Nanobody design against a helix-turn-helix domain protein

The target is a helix-turn-helix domain protein from Gloeothece verrucosa.

Target sequence: MLLPIMTKDLRFICNLKQILEEKNLNQSELHRKSGVSMTTIRNLTSGAILERIDRGSTAKLLEALDCSFDQLYKIEWLEIED

Starting nanobody, numbered sequentially like the target: EVQLQASGGGLVQPGGSLRLSCAASGIRGSIILMSWYRQAPGKQREVVATIFAGGSTLYQDSVEGRFTISRDMAKNTVYLQMNSLKPEDTAVYFCNAFSLDDAIEWYWGQGTQVTVSS

The predicted pose of the binder on its target:
């Protein structure tokens, strides 16, 4: 029986939901404060595992939330398909 | 033009140490993180360690406690201190950088060979 071959690489998990809760901000307030679209904010609060992140929205969120990149994104080494 | 140049590899006996360095030039934006990857013969490239602009670090379980990533912010240079080296650490080591500039880019350097053998 062959075991699957898995590799690991960096994936991004956005902490935006937790940050909003800590700062007592809702998604609409963040949209207005940051200029980031509601669609993007909803996706980033969904817990999705991201292969890529968007520079423009990330920069706007970091500024609006006054947080560092590593506070906004958790990076994990996750097993990925070859 | 962006260039990342990894250096410091070599041949070392098991239990030995090496210090890798990687200097980044030509990056126009803020460097968000820099990482070391390695690729052993016949295997896929894997991430070894990451350092963020805020100073936090992340290590692969197999190297934690033995390898230390650090940086010199003034020189846009990342280092990997590798202690207690084992034959399974044998690989080409690459650095990369992730930057917030006009494009979101992972910039890759040329690798440096690390060989751990008696």
């Amino acid at each position: 029986m062959l075991l699957p071959i898995m590799t690991k690489d960096l994936r991004f998990i956005c902490n935006l939901k937790q940050i909003l809760e800590e700062k007592n901000l809702n998604q609409s307030e963040l949209h207005r404060k940051s200029g980031v679209s509601m669609t993007t904010i909803r996706n980033l609060t969904s817990g999705a595992i991201l292969e890529r992140i968007d520079r423009g929205s990330t920069a706007k969120l970091l500024e609006a939330l006054d947080c560092s990149f590593d506070q906004l994104y958790k990076i994990e080494w996750l097993e990925i398909e070859d | 033009e962006v260039q990342l140049q990894a250096s410091g590899g070599g041949l070392v006996q098991p239990g030995g140490s090496l210090r890798l360095s990687c200097a980044a030039s030509g990056i126009r934006g803020s460097i968000i993180l820099m990482s070391w990857y390695r690729q052993a013969p016949g295997k896929q490239r894997e991430v070894v360690a990451t350092i963020f602009a805020g100073g936090s670090t992340l290590y692969q379980d197999s190297v934690e406690g033995r390898f230390t990533i650090s940086r010199d912010m003034a020189k846009n240079t990342v280092y990997l201190q590798m202690n207690s080296l084992k034959p399974e650490d044998t690989a080409v080591y690459f650095c990369n950088a992730f930057s917030l500039d006009d494009a979101i880019e992972w910039y890759w350097g040329q690798g440096t060979q690390v060989t751990v053998s008696s």

Every structure and binding effect described here is computed, and none is measured.

1. Our first candidate carries F52L in CDR2 and F98M in CDR3, and its predicted binding is about as strong as that of the template, our best design so far, which for now is the starting nanobody. Both mutations trade an aromatic ring for a flexible hydrophobic chain. Neither design has a reliable placement on the target, so we have no contacts to compare, and we keep the template.

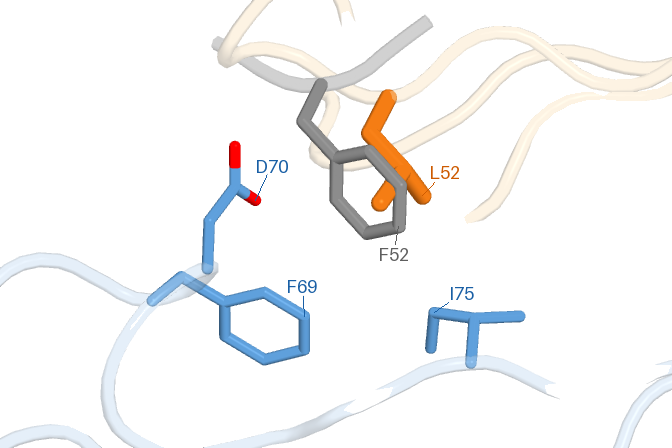
Binder mutation F52L near target F69, D70 and I75, with the old side chain gray, the new one orange and target residues blue. Only one of the repeated predictions is pictured each time, with dashes for its possible hydrogen bonds; a bond that most other predictions lack is treated as absent in the text.

2. Next come I32F in CDR1 and F98L in CDR3, and the computed verdict is detrimental. The binder gains a ring in one loop and gives one up in another. With the binding mode still uncertain, we cannot tie the loss to a contact, and we drop both.

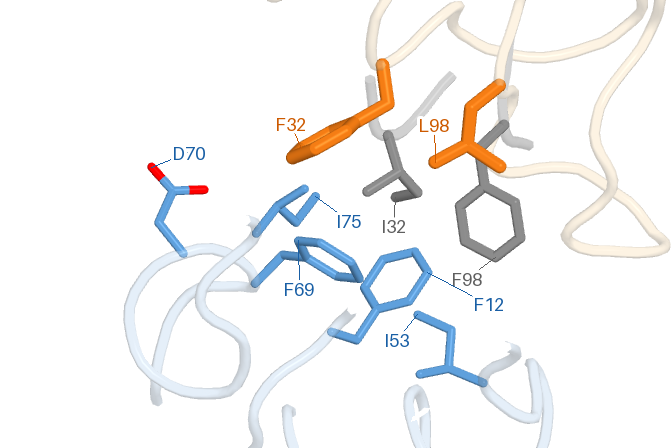
Binder mutations F98L and I32F with target F12, I53, F69, D70 and I75.

3. Grafting Y59W in CDR2 and D102Y in CDR3 onto the template leaves its predicted grip about unchanged. The candidate has more aromatic surface and one less negative charge, yet it settles into no dependable position. The template stays.

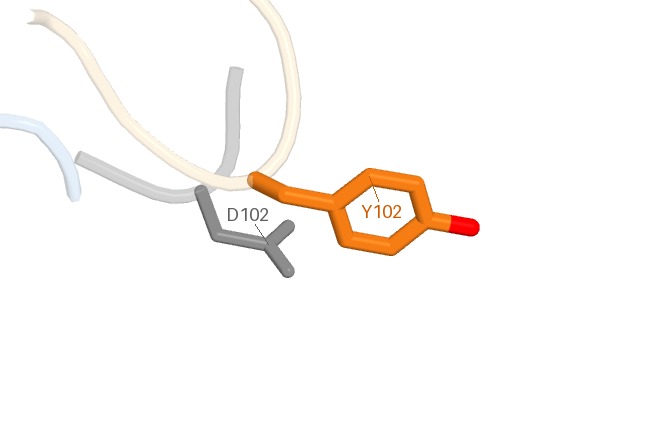
Binder mutation D102Y, with the old binder overlaid on the new pose and no target residue near enough to draw.

4. Computationally, the binder carrying L100E and W106I, both in CDR3, compares unfavorably with the template. One mutation puts a charge in place of a hydrophobic chain, and the other removes a large ring. Lost nonpolar surface could matter, but we have no trustworthy complex in which to check, and neither is kept.

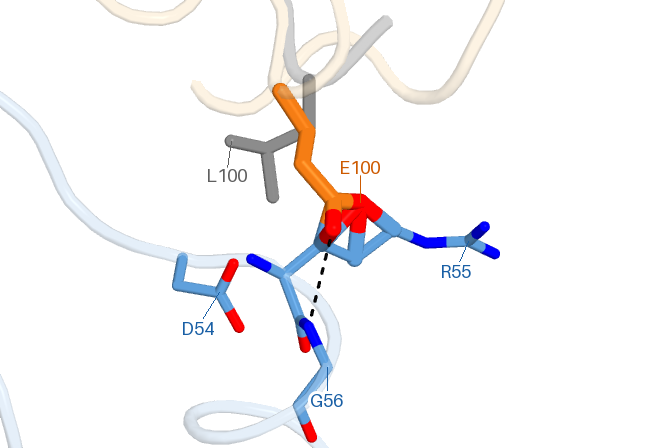
Binder mutation L100E near target D54, R55 and G56, with the old binder overlaid on the new pose.

5. For predicted binding, F52H in CDR2 with A103I in CDR3 is harmful. Histidine is smaller and more polar than phenylalanine, while isoleucine adds branched bulk. The placement remains unresolved, so contacts offer no explanation, and we stay with the starting nanobody.

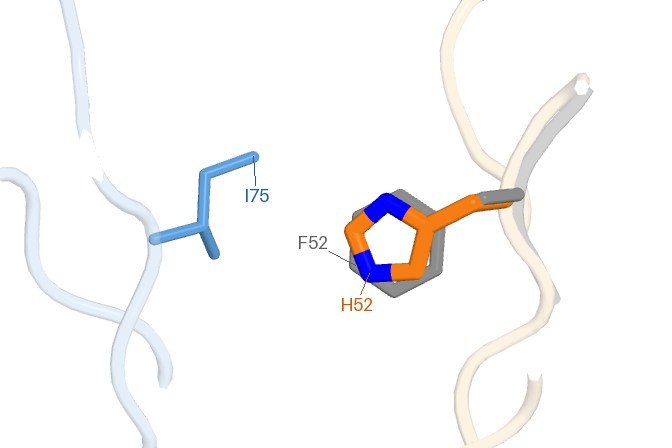
Binder mutation F52H near target I75, with the old binder overlaid on the new pose.

6. With I104L and W106F, both in CDR3, predicted binding goes up. Where the template has no credible pose, this candidate docks in a defined way. Binder L104 rests against target I53, in a loop, and against R55 and T58, in a helix. Binder F106 lies on the target's strand residues L10 and F12. Moving the branch point at 104 and shrinking the ring at 106 may let CDR3 fit this largely nonpolar surface, though we cannot divide the credit. This candidate becomes the template.

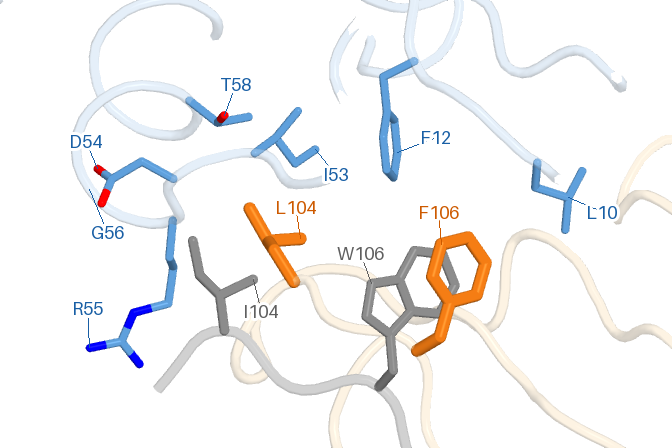
Binder mutations I104L and W106F with target L10, F12, I53, R55 and T58.

7. In the variant with T50R in CDR2 and F98I in CDR3, the modelled bond with the target is far weaker. In the template, binder T50 hydrogen-bonds to target W77 and packs against it, while binder F98 sits among target F12, F69 and I75. The candidate loses its defined pose. Arginine may be too long for the threonine's place, or isoleucine may fill the aromatic cluster poorly. We discard both.

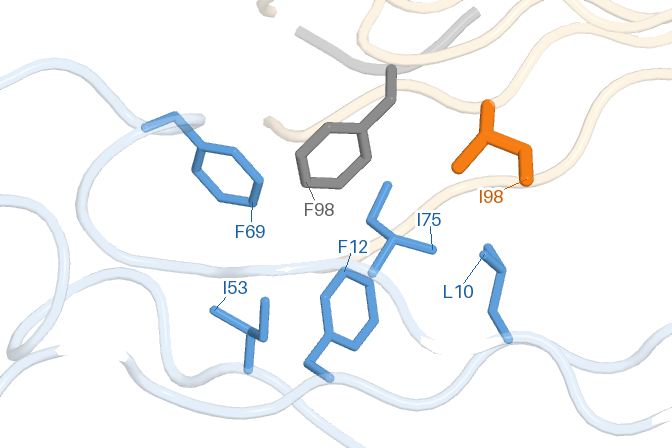
Binder mutation F98I with target L10, F12, I53, F69 and I75.

8. For L58V in CDR2 with D102Q in CDR3, the computed verdict is strongly detrimental. The template's L58 leans on target W77, and its D102 just grazes target R55. Afterward, no reliable docking remains. Valine may be too short to reach the tryptophan, and glutamine gives up a negative charge near an arginine. Either could contribute, and the template stands.

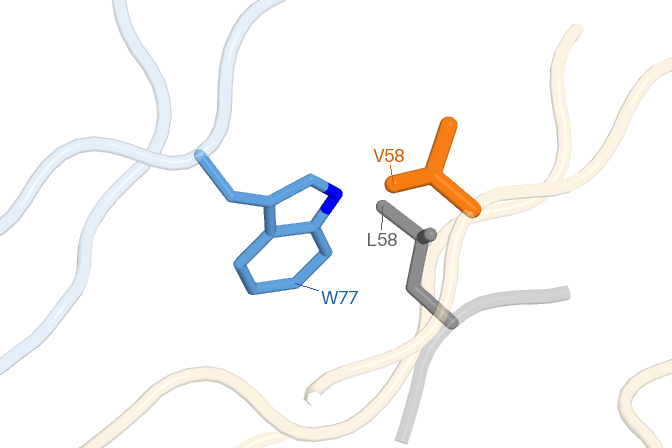
Binder mutation L58V beside target W77.

9. Putting Y59F in CDR2 and F98T in CDR3 onto the template greatly loosens its predicted grip, and the pose again becomes uncertain. Binder Y59 only brushes target W77, whereas binder F98 engages target F12, F69 and I75. A small polar threonine in that hydrophobic cluster is the likelier culprit, although it is not tested alone. Both mutations are set aside.

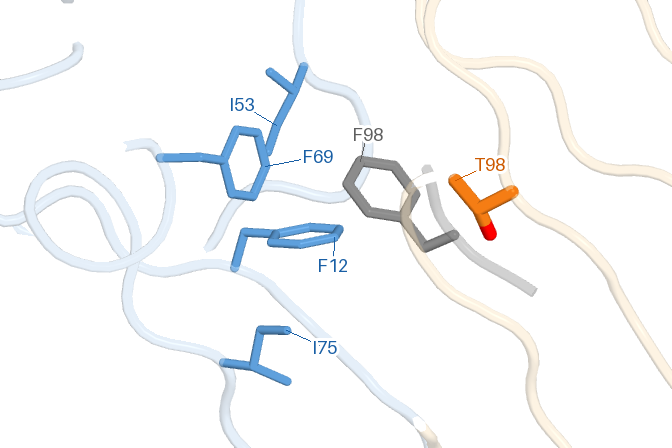
Binder mutation F98T with target F12, I53, F69 and I75.

10. In the calculation, the binder carrying L104I and E105P in CDR3 compares very unfavorably with the template. Before, binder L104 packs against target I53, R55 and T58, and binder E105 forms a salt bridge with target R52. After, there is no convincing placement. Proline cannot make that salt bridge and restricts the backbone, while isoleucine undoes one of the mutations that arrived with the defined pose. We keep neither.

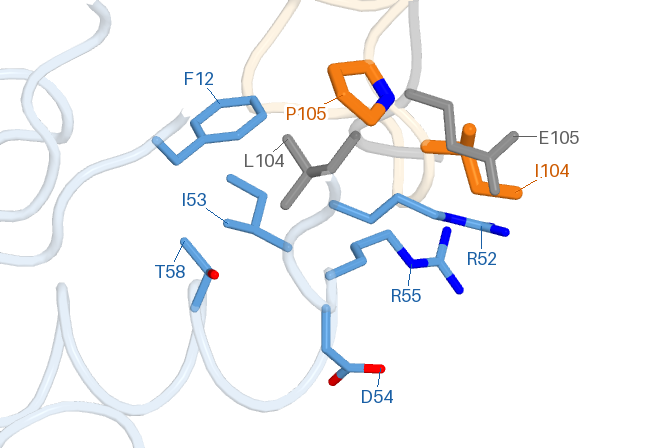
Binder mutations L104I and E105P near target R52, I53, R55 and T58, with the variant overlaid on the earlier design's pose.

11. The CDR2 pair F52K and L58F is predicted to be very harmful to binding. The template's F52 lightly touches target I75 and its L58 lies against target W77, but the candidate has no settled pose. A charge beside the isoleucine may be unwelcome, or a rigid ring may fit poorly against the tryptophan. The template is unchanged.

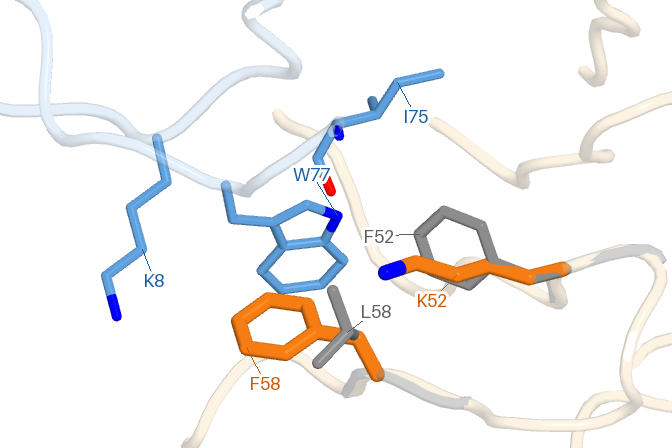
Binder mutations L58F and F52K near target K8, I75 and W77, with the variant overlaid on the earlier design's pose.

12. With F52Y and Y59L, also in CDR2, expected binding rises. Binder F52 makes only glancing contact with target I75, but Y52 hydrogen-bonds to that residue's backbone. Tyrosine keeps the ring and adds a hydroxyl, which suits an exposed backbone group on a strand. Binder position 59 merely skims target W77 both before and after. The new hydrogen bond is therefore the plausible source of the gain, and we carry both mutations into the new template.

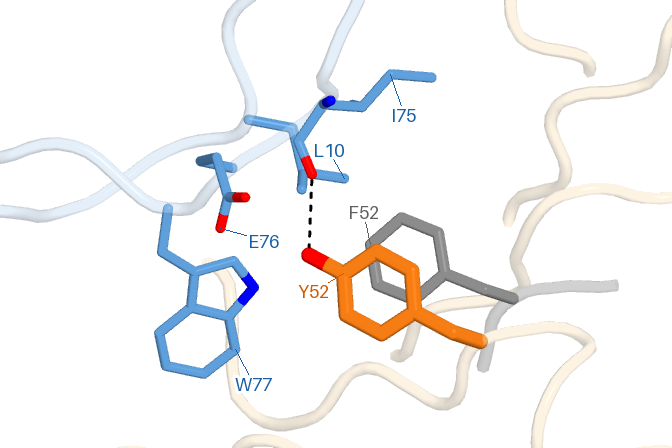
Binder mutation F52Y with target L10, I75, E76 and W77.

13. In the variant with D102E and L104Y in CDR3, the modelled bond is about as strong as in the template. Binder position 102 hydrogen-bonds to target R55 through its own backbone, so the longer side chain preserves the link. Binder Y104 keeps the leucine's contacts with target I53, R55 and T58 and also reaches F69. There seems to be room for a ring, but the extra contact brings no evident gain, and we retain the template.

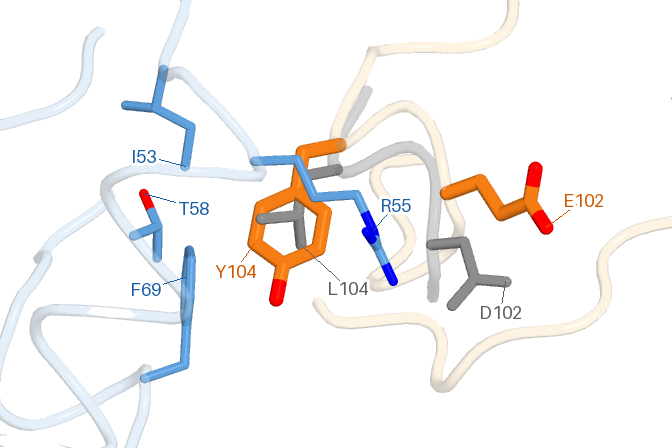
Binder mutations L104Y and D102E with target I53, R55, T58 and F69.

14. For L58R in CDR2 with L104F in CDR3, the computed verdict is inconsequential. Binder R58 packs on target W77 as leucine does, and F104 adds target F69 to the leucine's partners. The binder's framework also joins in: Q44 meets target T7, and V47 touches target D9 and forms a backbone-to-backbone hydrogen bond with K8. The contacts do not explain why this broader interface fares no better. The template stays.

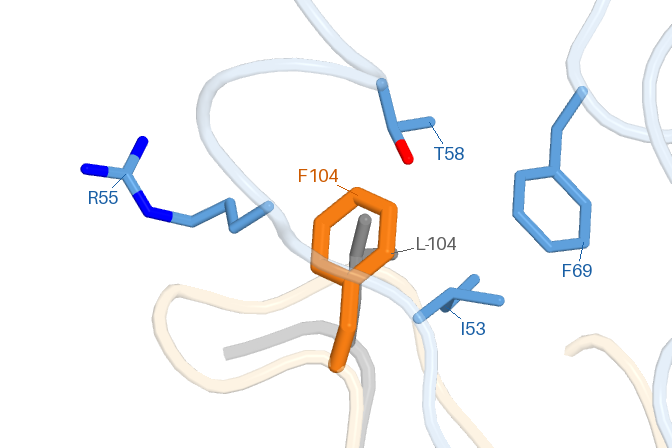
Binder mutation L104F with target I53, R55, T58 and F69.

15. Adding I32L in CDR1 and Y52R in CDR2 sharply weakens the template's predicted grip. Binder position 32 moves from faint contact with target D70 and I75 to packing on F69. However, binder R52 only grazes target I75, without the tyrosine's hydrogen bond, and binder L33 loses target L10. A flexible charged chain probably cannot replace a hydroxyl held in place by a ring. We reject the pair.

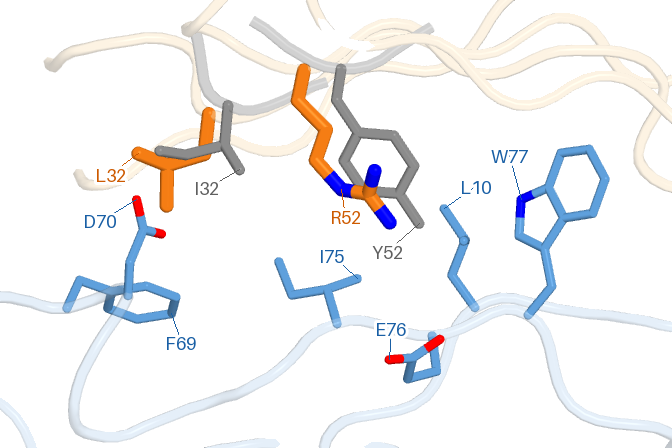
Binder mutations Y52R and I32L with target L10, F69, D70, I75 and W77.

16. Computationally, the binder carrying L58K in CDR2 and S99A in CDR3 compares favorably with the template. Binder K58 takes over the leucine's packing on target W77, where a long chain ending in a positive charge can suit an aromatic face. Binder position 99 has no lasting target contact in either form, though alanine could influence the loop's shape. Binder V47 gains a backbone hydrogen bond with target K8 and packing on D9. Candidate 14 has those too, without a benefit, so the contacts do not fully explain the gain. This is our new template.

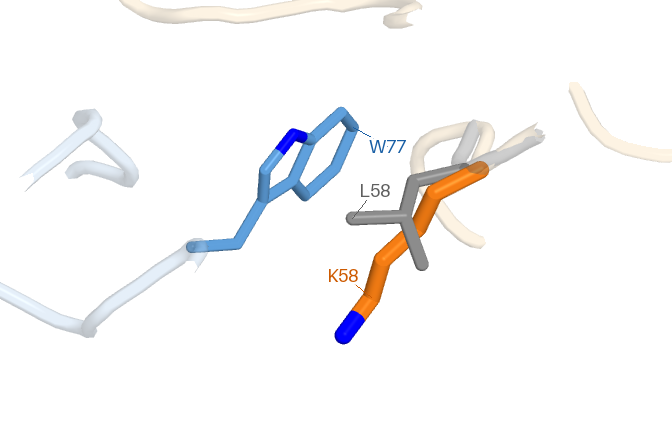
Binder mutation L58K beside target W77.

17. For predicted binding, D102P with L104R in CDR3 is severely harmful. Binder P102 retains the backbone hydrogen bond to target R55. But where the template's L104 packs on target I53 and T58, R104 finds no stable partner. Lost hydrophobic packing and a positive charge near target R55 are plausible causes, and proline may also strain the loop. We leave both behind.

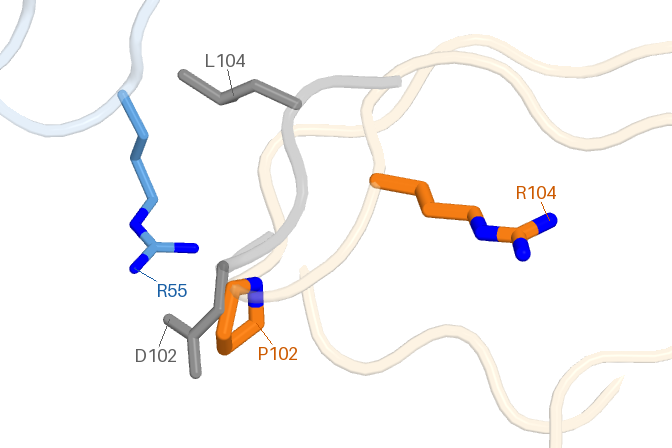
Binder mutations L104R and D102P near target R55, with the old binder overlaid on the new pose.

18. With Y52K in CDR2 and F106Q in CDR3, computed binding goes down. Binder K52 packs on target I75 but lacks the tyrosine's hydrogen bond, and Q106 lets go of target L10 and F12. The pose shifts: binder I32 picks up target F69, Q44 hydrogen-bonds to T7, and V47 meets L10. Meanwhile, binder L33 loses target L10, T50 loses its hydrogen bond to W77, and F98 loses F69. The new contacts apparently fail to compensate, and we keep the template.

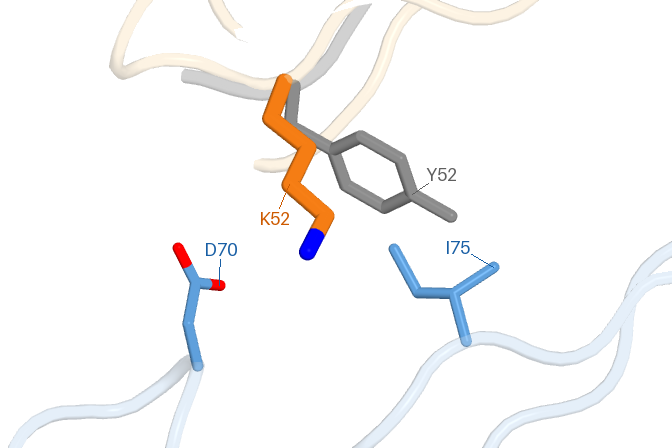
Binder mutation Y52K near target D70 and I75, with the old binder overlaid on the new pose.

The best design overall is candidate 16, carrying F52Y, L58K, Y59L, S99A, I104L and W106F. It is predicted to bind far better than the starting nanobody, with a confidently modelled interface.

Final sequence: EVQLQASGGGLVQPGGSLRLSCAASGIRGSIILMSWYRQAPGKQREVVATIYAGGSTKLQDSVEGRFTISRDMAKNTVYLQMNSLKPEDTAVYFCNAFALDDALEFYWGQGTQVTVSS

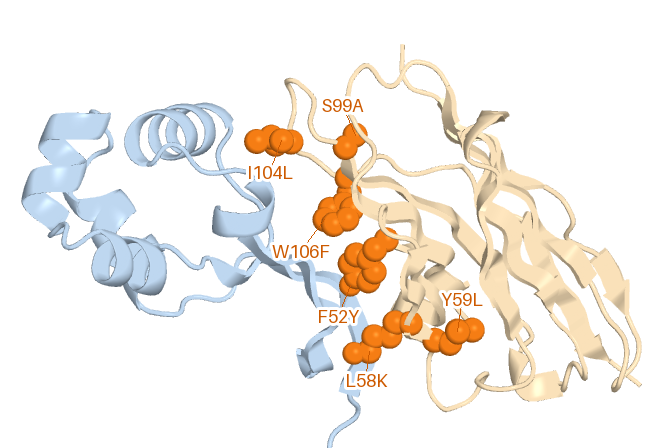
The final complex, with the target pale blue, the binder pale orange and side chains that differ from the start as orange spheres.

So what does this target want? The predictions favor hydrophobic cover from CDR3: binder F98 against target F12, F69 and I75, L100 against F69, F106 against L10 and F12, and leucine at 104 against I53 and T58. Phenylalanine or tyrosine at 104 also appears tolerated. From CDR1, binder L33 adds packing on target L10 and I75.

Around that core, they favor well-placed hydrogen bonds: binder Y52 to the backbone of target I75, T50 to W77, and the backbone of an acidic residue at 102 to R55. Target W77 is also flanked by binder K58 and Q60, and a long, flexible chain seems to suit binder position 58. The framework takes part as well, with binder Y37 hydrogen-bonding to target D9 and V47 pairing with the backbone of K8.

Once the binder is docked, the predictions argue against positive charge at its positions 50, 52 and 104, isoleucine or threonine at 98, valine or phenylalanine at 58, glutamine at 102 or 106, and proline at 102 or 105. Because every mutation is tested with a partner, each of these warnings remains an inference.